# Nanobody variants against the septation protein SpoVG

The starting design was a nanobody (VHH) for which no placement on the target, bacterial SpoVG, could be predicted with confidence. All structures, and all judgments of stronger, weaker or unchanged binding, came from computation rather than experiment.

Target sequence: MIKILKYRAVNKPPLVGFLDIEIDAWNLEIRDLSMIQMDGKRWFNLPTRPYTNENGEKKYAPIVKFTEDAVKKRFLSAVGHAFDEYCRLHQ

Starting nanobody: QVQLQESGGGLVQAGGSLRLSCAASGSEIVFFAMGWYRQAPGKQRELVAVIVEESTYYADSVKGRFTISRDNAKNTVYLQMDSLRPEDTAVYYCNAIVIAKRVYEYWGQGTQVTVSS

Structure prediction before any mutation:
Amino acid sequence: MIKILKYRAVNKPPLVGFLDIEIDAWNLEIRDLSMIQMDGKRWFNLPTRPYTNENGEKKYAPIVKFTEDAVKKRFLSAVGHAFDEYCRLHQ
Amino acid sequence: QVQLQESGGGLVQAGGSLRLSCAASGSEIVFFAMGWYRQAPGKQRELVAVIVEESTYYADSVKGRFTISRDNAKNTVYLQMDSLRPEDTAVYYCNAIVIAKRVYEYWGQGTQVTVSS
């Protein structure tokens, strides 16, 4: 089960805010997932860090990465459901 | 200390193309997001296209016609605008977000795009 531990609103479209979550089965917290919204559609991104590659290009690298896209999709869907529940409980 | 400077706006006939540029200056910064908004007279400012980290997002009204890209080495974002329509007429604003100790948001001064029929 995924729980939302903290939500930090930013509201600088398309960036809505950041989430800290807990994965109960592993007693694991993941912090700083971003929530993006555009045209009524919503996305969650796993946390990343900035870096500069050898060519001087400024990029972001994943901190947390699933090795299979189907697992990533199901995980982020579960984050979305947990966020909807969080919002319902904090009305 | 971050300044955004748009360029590339102008007058163009319907069906034509323009390329907007937005150069970030002032300091060496890694931008979380860079993108374009537009505001037509009497309307609210709306998001057109944005790069968040390594992903691109487009408003439905411009999908297939506009392409956003970024040159990370130059901290410059581009908006290629093809198949322009009169309803694309607006002031286009560059926007950038930096996440550090806190979230900083930056805006350019805007560049006018006018599409004649």

Residues are numbered sequentially along each chain, not by an antibody scheme. Every mutation was in the nanobody, and each variant was built from and compared with the best design so far.

## Phenylalanine 31 to tyrosine, tyrosine 57 to glutamate

This variant was predicted to bind more weakly than the start. It added a hydroxyl in CDR1 and exchanged a CDR2 ring for a negative charge, but its position remained uncertain, so no contact could explain the loss.

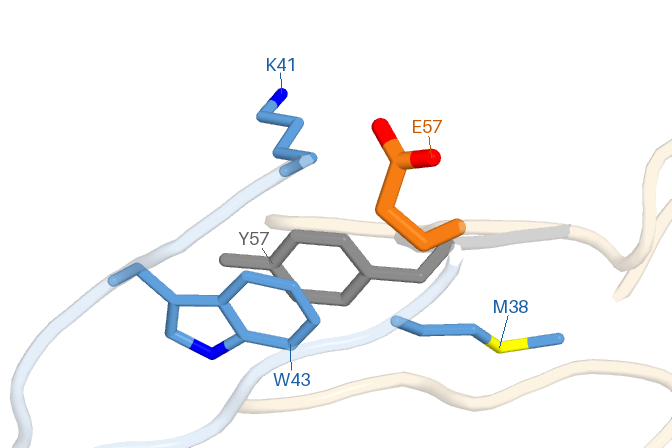
Tyrosine 57 to glutamate near target Met38, Lys41 and Trp43, with the old binder laid onto the new pose (old side chain gray, new orange, target residues blue). Here and below, any dashes link polar atoms that lie close in one sampled model; the text goes by what most predictions agree on, which may be fewer bonds.

## Glutamate 28 to serine, isoleucine 97 to proline

The pair came out behind in the prediction. Serine removed a CDR1 charge, while proline constrained the CDR3 backbone. Without a reliable pose, neither could be blamed.

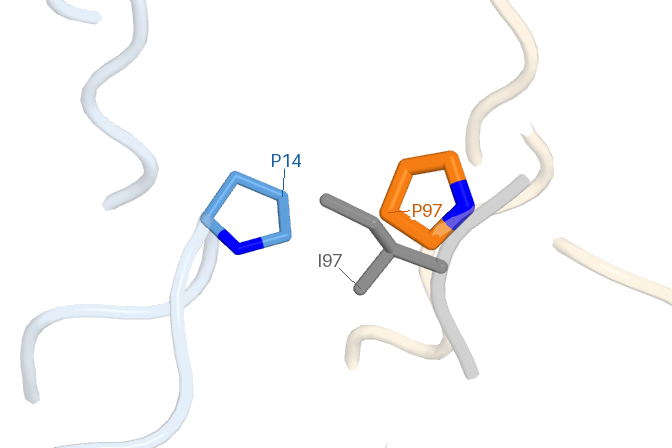
Isoleucine 97 to proline near target Pro14, with the old binder laid onto the new pose.

## Glutamate 28 to aspartate, tyrosine 58 to threonine

Predicted binding was essentially unchanged. Shortening the CDR1 acid and replacing a CDR2 ring with a small polar group left the placement unresolved, and the starting design was kept.

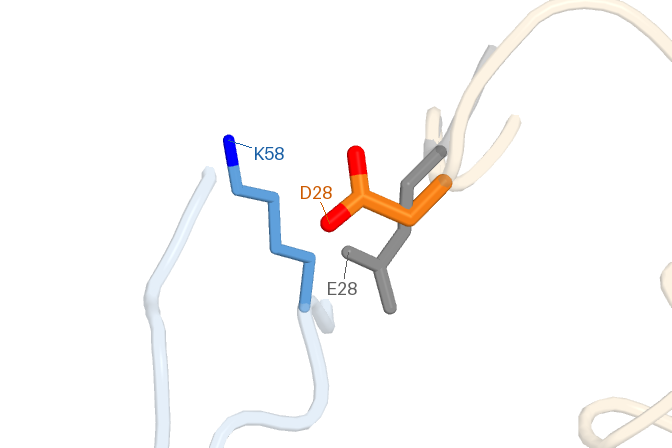
Glutamate 28 to aspartate near target Lys58, with the old binder laid onto the new pose.

## Phenylalanine 31 to leucine, valine 50 to leucine

These mutations, in CDR1 and CDR2 respectively, gave a poorer predicted binder. Both preserved hydrophobic character while changing shape, but there was still no dependable interface to interpret.

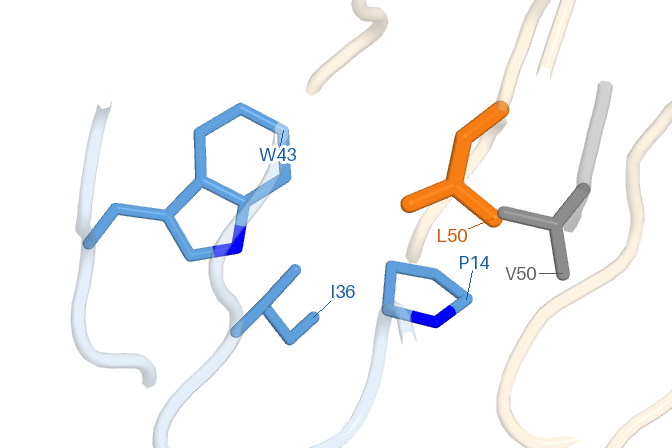
Valine 50 to leucine with target Pro14, Ile36 and Trp43.

## Phenylalanine 32 to tryptophan

This CDR1 mutation brought a large predicted gain and was carried forward. The nanobody now had a well-defined pose, with Trp32 resting against target Leu15, Ile36 and Tyr60 and its backbone hydrogen-bonded to that tyrosine. The broader indole ring probably covered this hydrophobic patch more fully than phenylalanine could, anchoring the loop.

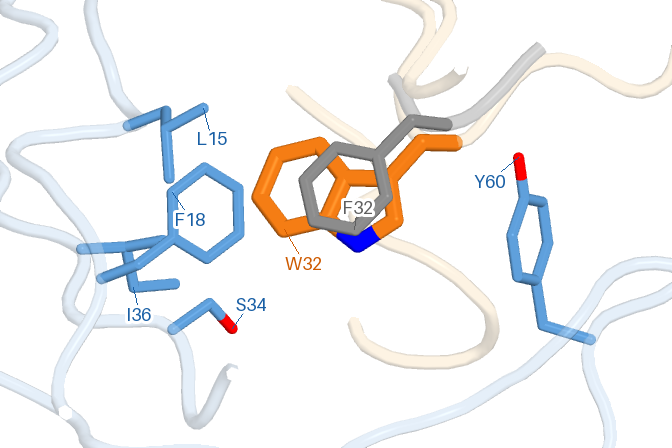
Phenylalanine 32 to tryptophan with target Leu15, Phe18, Ser34, Ile36 and Tyr60.

## Tryptophan 32 to valine, alanine 59 to glutamate

The variant was predicted to bind much more weakly, and its pose became uncertain. Valine was probably too small to span the patch under Trp32. However, CDR2 Ala59 had grazed target Met38 and Asp39, so a glutamate there may also have met charge repulsion.

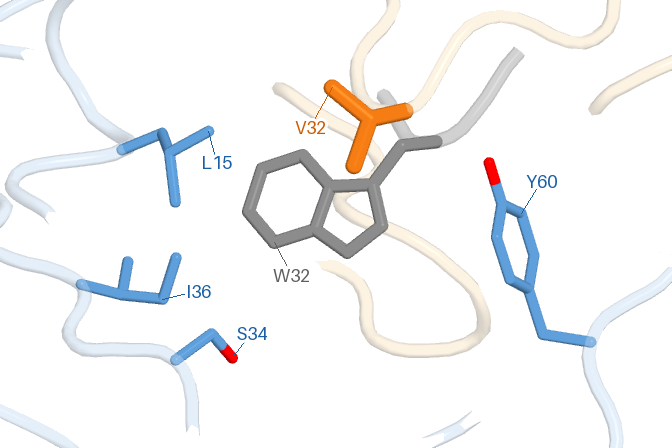
Tryptophan 32 to valine with target Leu15, Ser34, Ile36 and Tyr60.

## Isoleucine 29 to leucine, isoleucine 97 to phenylalanine

This combination came out ahead in the prediction and became the best design so far. In CDR1, Leu29 only brushed target Lys58, as isoleucine had. In CDR3, Phe97 kept the contact with target Lys12 and also reached Pro14, whose ring is a good partner for an aromatic face.

The interface shifted too. Nanobody Ile99 gained packing and a backbone hydrogen bond with target Tyr60, while Trp32 lost its own bond to that residue and traded target Ile36 for Ser34. The backbone bond from nanobody Ser27 to target Lys58 also disappeared. Phe97 was a plausible contributor, but neither mutation was tested alone.

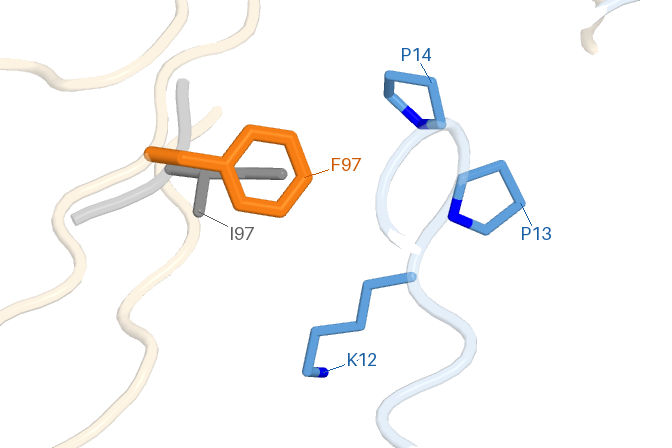
Isoleucine 97 to phenylalanine with target Lys12, Pro13 and Pro14.

## Tryptophan 32 to phenylalanine, tyrosine 57 to leucine

A large predicted loss followed. Phe32 still met target Tyr60 but no longer reached Leu15 or Ser34. In CDR2, Tyr57 had lain against target Ile36 and Trp43, whereas leucine contacted Met38 and Trp43. The smaller ring at 32 fitted the earlier evidence favoring tryptophan, though Leu57 may have shared the cost.

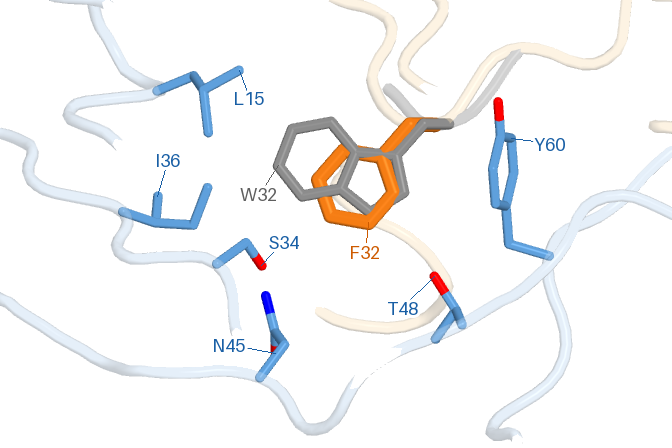
Tryptophan 32 to phenylalanine with target Leu15, Ser34, Ile36, Asn45, Thr48 and Tyr60.

## Tryptophan 32 to aspartate, tyrosine 57 to phenylalanine

The result was a far poorer predicted binder that could not be placed reliably. Position 57 lost only a hydroxyl, whereas position 32 exchanged a large ring for a short, charged group. The latter seemed the likelier cause, since aspartate is ill suited to a largely nonpolar patch.

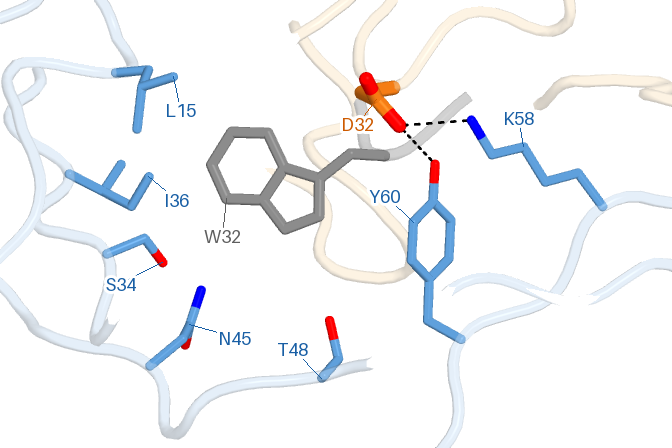
Tryptophan 32 to aspartate with target Leu15, Ser34, Ile36, Asn45, Thr48, Lys58 and Tyr60.

## Glutamate 54 to serine, valine 98 to phenylalanine

This variant fell far behind in the prediction and had no trustworthy pose. CDR2 Glu54 had made only glancing contact with target Lys59, as had CDR3 Val98 with target Tyr60. Such light contacts did not explain the loss, although weakened charge attraction or crowding by the new ring was possible.

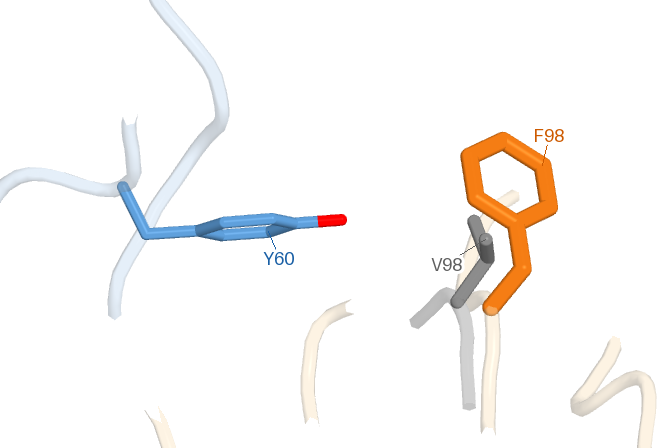
Valine 98 to phenylalanine with target Tyr60.

## Phenylalanine 31 to proline, tryptophan 32 to isoleucine

Predicted binding dropped sharply, and the defined pose was lost. Phe31 had only skimmed target Tyr60, but proline could have distorted CDR1. Isoleucine, though hydrophobic, lacked the broad face with which Trp32 had covered target Leu15, Ser34 and Tyr60. Either could have been responsible.

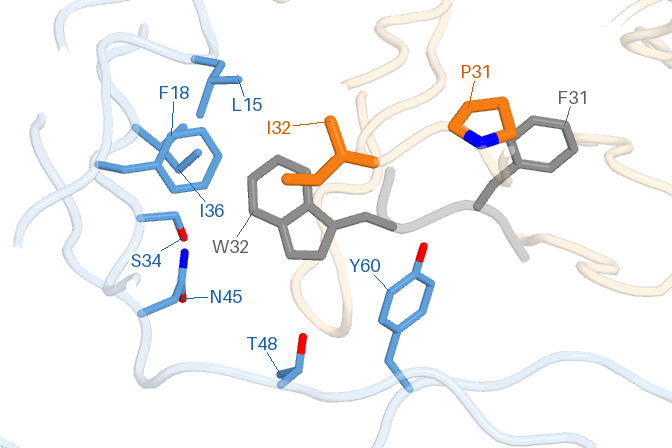
Phenylalanine 31 to proline and tryptophan 32 to isoleucine with target Leu15, Phe18, Ser34, Ile36, Asn45, Thr48 and Tyr60.

## Glutamate 53 to leucine, tyrosine 58 to isoleucine

With these CDR2 mutations the nanobody was predicted to bind more tightly, and both were retained. Glu53 had touched and hydrogen-bonded to target Thr48. Leucine gave up the bond but nestled against target Asn45, Thr48 and Tyr60, suggesting that nonpolar coverage was worth more here. Ile58, like the tyrosine before it, made only marginal contact with target Met38 and Asp39.

In the framework, Asp60 gained a salt bridge to target Lys41, while Asn72 lost its packing and backbone hydrogen bond with target Lys58. The gain could not be assigned to either mutation alone.

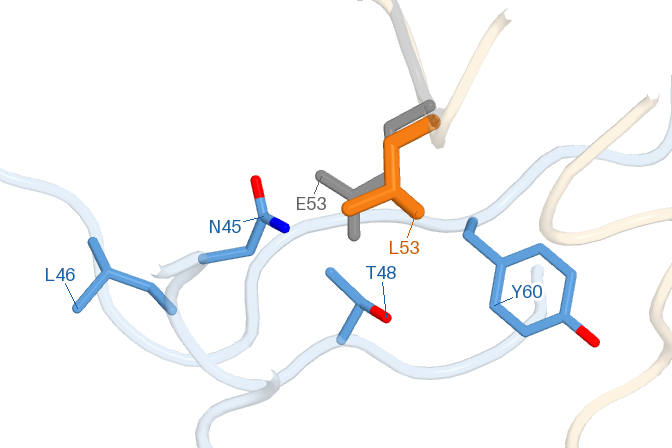
Glutamate 53 to leucine with target Asn45, Leu46, Thr48 and Tyr60.

## Tryptophan 32 to phenylalanine, leucine 53 to serine

The prediction put this variant well behind the best design so far. Phe32 kept target Leu15 and Tyr60 but lost Ser34, and Ser53 scarcely reached target Thr48 and Tyr60. Nanobody Val30 lost its backbone hydrogen bond to target Tyr60, although Asn72 recovered its contacts with target Lys58. Shrinking both side chains probably left the surface around the target tyrosine poorly covered.

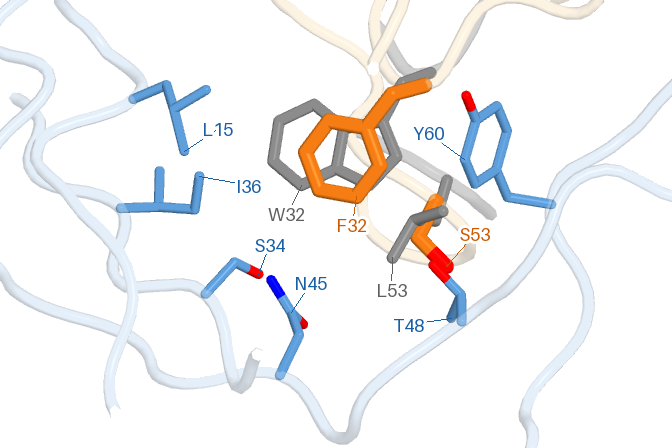
Tryptophan 32 to phenylalanine and leucine 53 to serine with target Leu15, Ser34, Ile36, Asn45, Thr48 and Tyr60.

## Valine 52 to methionine, isoleucine 99 to histidine

These mutations caused a large predicted loss. In CDR2, Met52 contacted target Ile36 as valine had. In CDR3, His99 stayed against target Phe18 and added target Asp32, but lacked the backbone hydrogen bond from Ile99 to target Tyr60.

Elsewhere, nanobody Leu53 lost target Asn45, Phe97 lost target Pro14, and Tyr57 moved from target Ile36 to Met38. The longer methionine, the more polar histidine or both may have unsettled the fit.

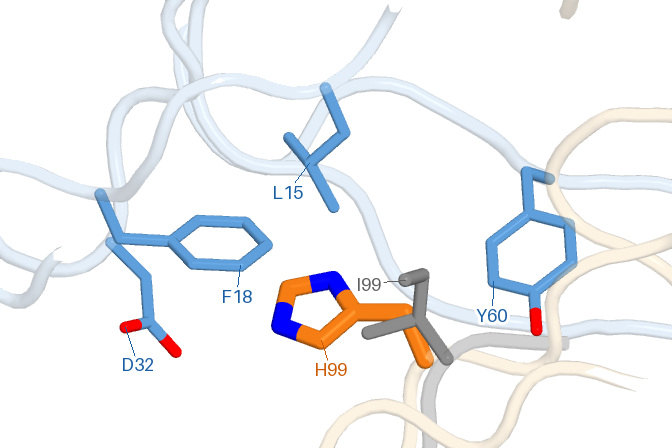
Isoleucine 99 to histidine with target Leu15, Phe18, Asp32 and Tyr60.

## Valine 30 to glycine

This CDR1 variant was a better predicted binder and became the best design so far. Glycine gave up valine's packing against target Lys58, Lys59 and Tyr60 but kept the backbone hydrogen bond to Tyr60. Meanwhile, nanobody Leu29 gained contact with target Pro50, and Asn72 with target Lys59. Removing the branched side chain may have given the loop room or flexibility to settle against the target strand.

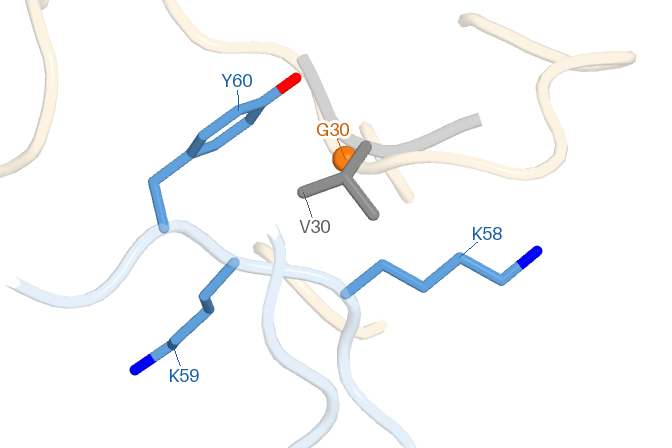
Valine 30 to glycine with target Lys58, Lys59 and Tyr60.

## Valine 98 to isoleucine

The slightly larger CDR3 side chain was predicted to bind more weakly. Like valine, it only grazed target Tyr60, so its own contacts did not explain the result. Nanobody Glu28 gained a salt bridge to target Lys58, but Ser27 lost a backbone hydrogen bond to that lysine, and Leu29 and Asn72 lost target Pro50 and Lys59, respectively. The extra bulk may have displaced CDR1 indirectly.

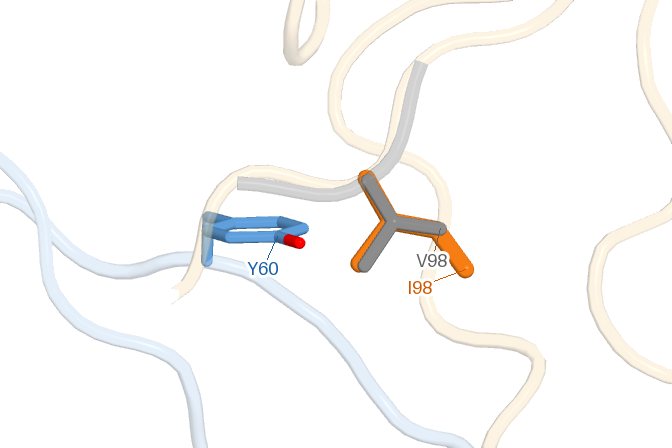
Valine 98 to isoleucine with target Tyr60.

## The resulting design

The best design overall carried Leu29, Gly30, Trp32, Leu53, Ile58 and Phe97. It was predicted to bind far more tightly than the start, with a confidently modelled interface.

Final nanobody: QVQLQESGGGLVQAGGSLRLSCAASGSELGFWAMGWYRQAPGKQRELVAVIVLESTYIADSVKGRFTISRDNAKNTVYLQMDSLRPEDTAVYYCNAFVIAKRVYEYWGQGTQVTVSS

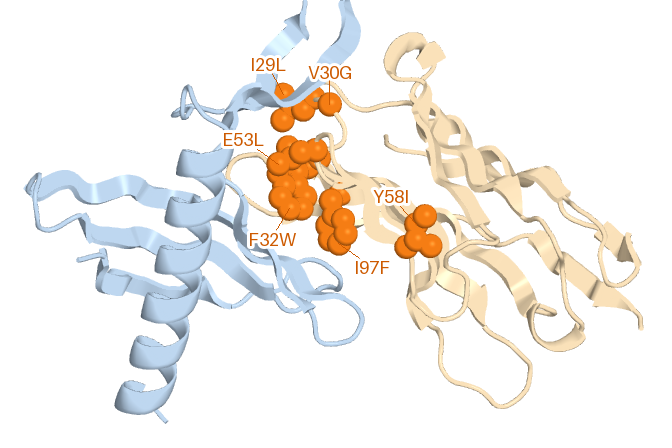
The whole final complex, with the target pale blue, the nanobody pale orange and side chains that differ from the start as orange spheres.

## What the predictions favor on SpoVG

The predictions favored hydrophobic coverage around target Tyr60, above all by tryptophan at nanobody position 32, spanning target Leu15, Ser34 and Tyr60. Beside it, they favored leucine at 53 against target Asn45, Thr48 and Tyr60, and phenylalanine at 97 against target Lys12 and Pro14, although both arrived with a second mutation. Position 30 did better with no side chain. Its backbone and that of nanobody Ile99 hydrogen-bonded to target Tyr60, while nanobody Ser27 made a backbone bond to target Lys58.

Nonpolar and aromatic residues extended the modelled interface: nanobody Val52 and Tyr57 on target Ile36, Ile99 and Val103 on target Phe18, and Leu47 and Val50 on target Pro14. Nanobody Asp60 and Glu105 formed salt bridges with target Lys41 and Lys12, respectively, and Tyr37 hydrogen-bonded to the backbone of target Pro13. These residues were never varied alone.

The predictions argued most clearly against smaller or charged side chains at nanobody position 32 and against added bulk at 98. Serine at 53, histidine at 99 and methionine at 52 also warranted caution, though each was seen only in a double mutant.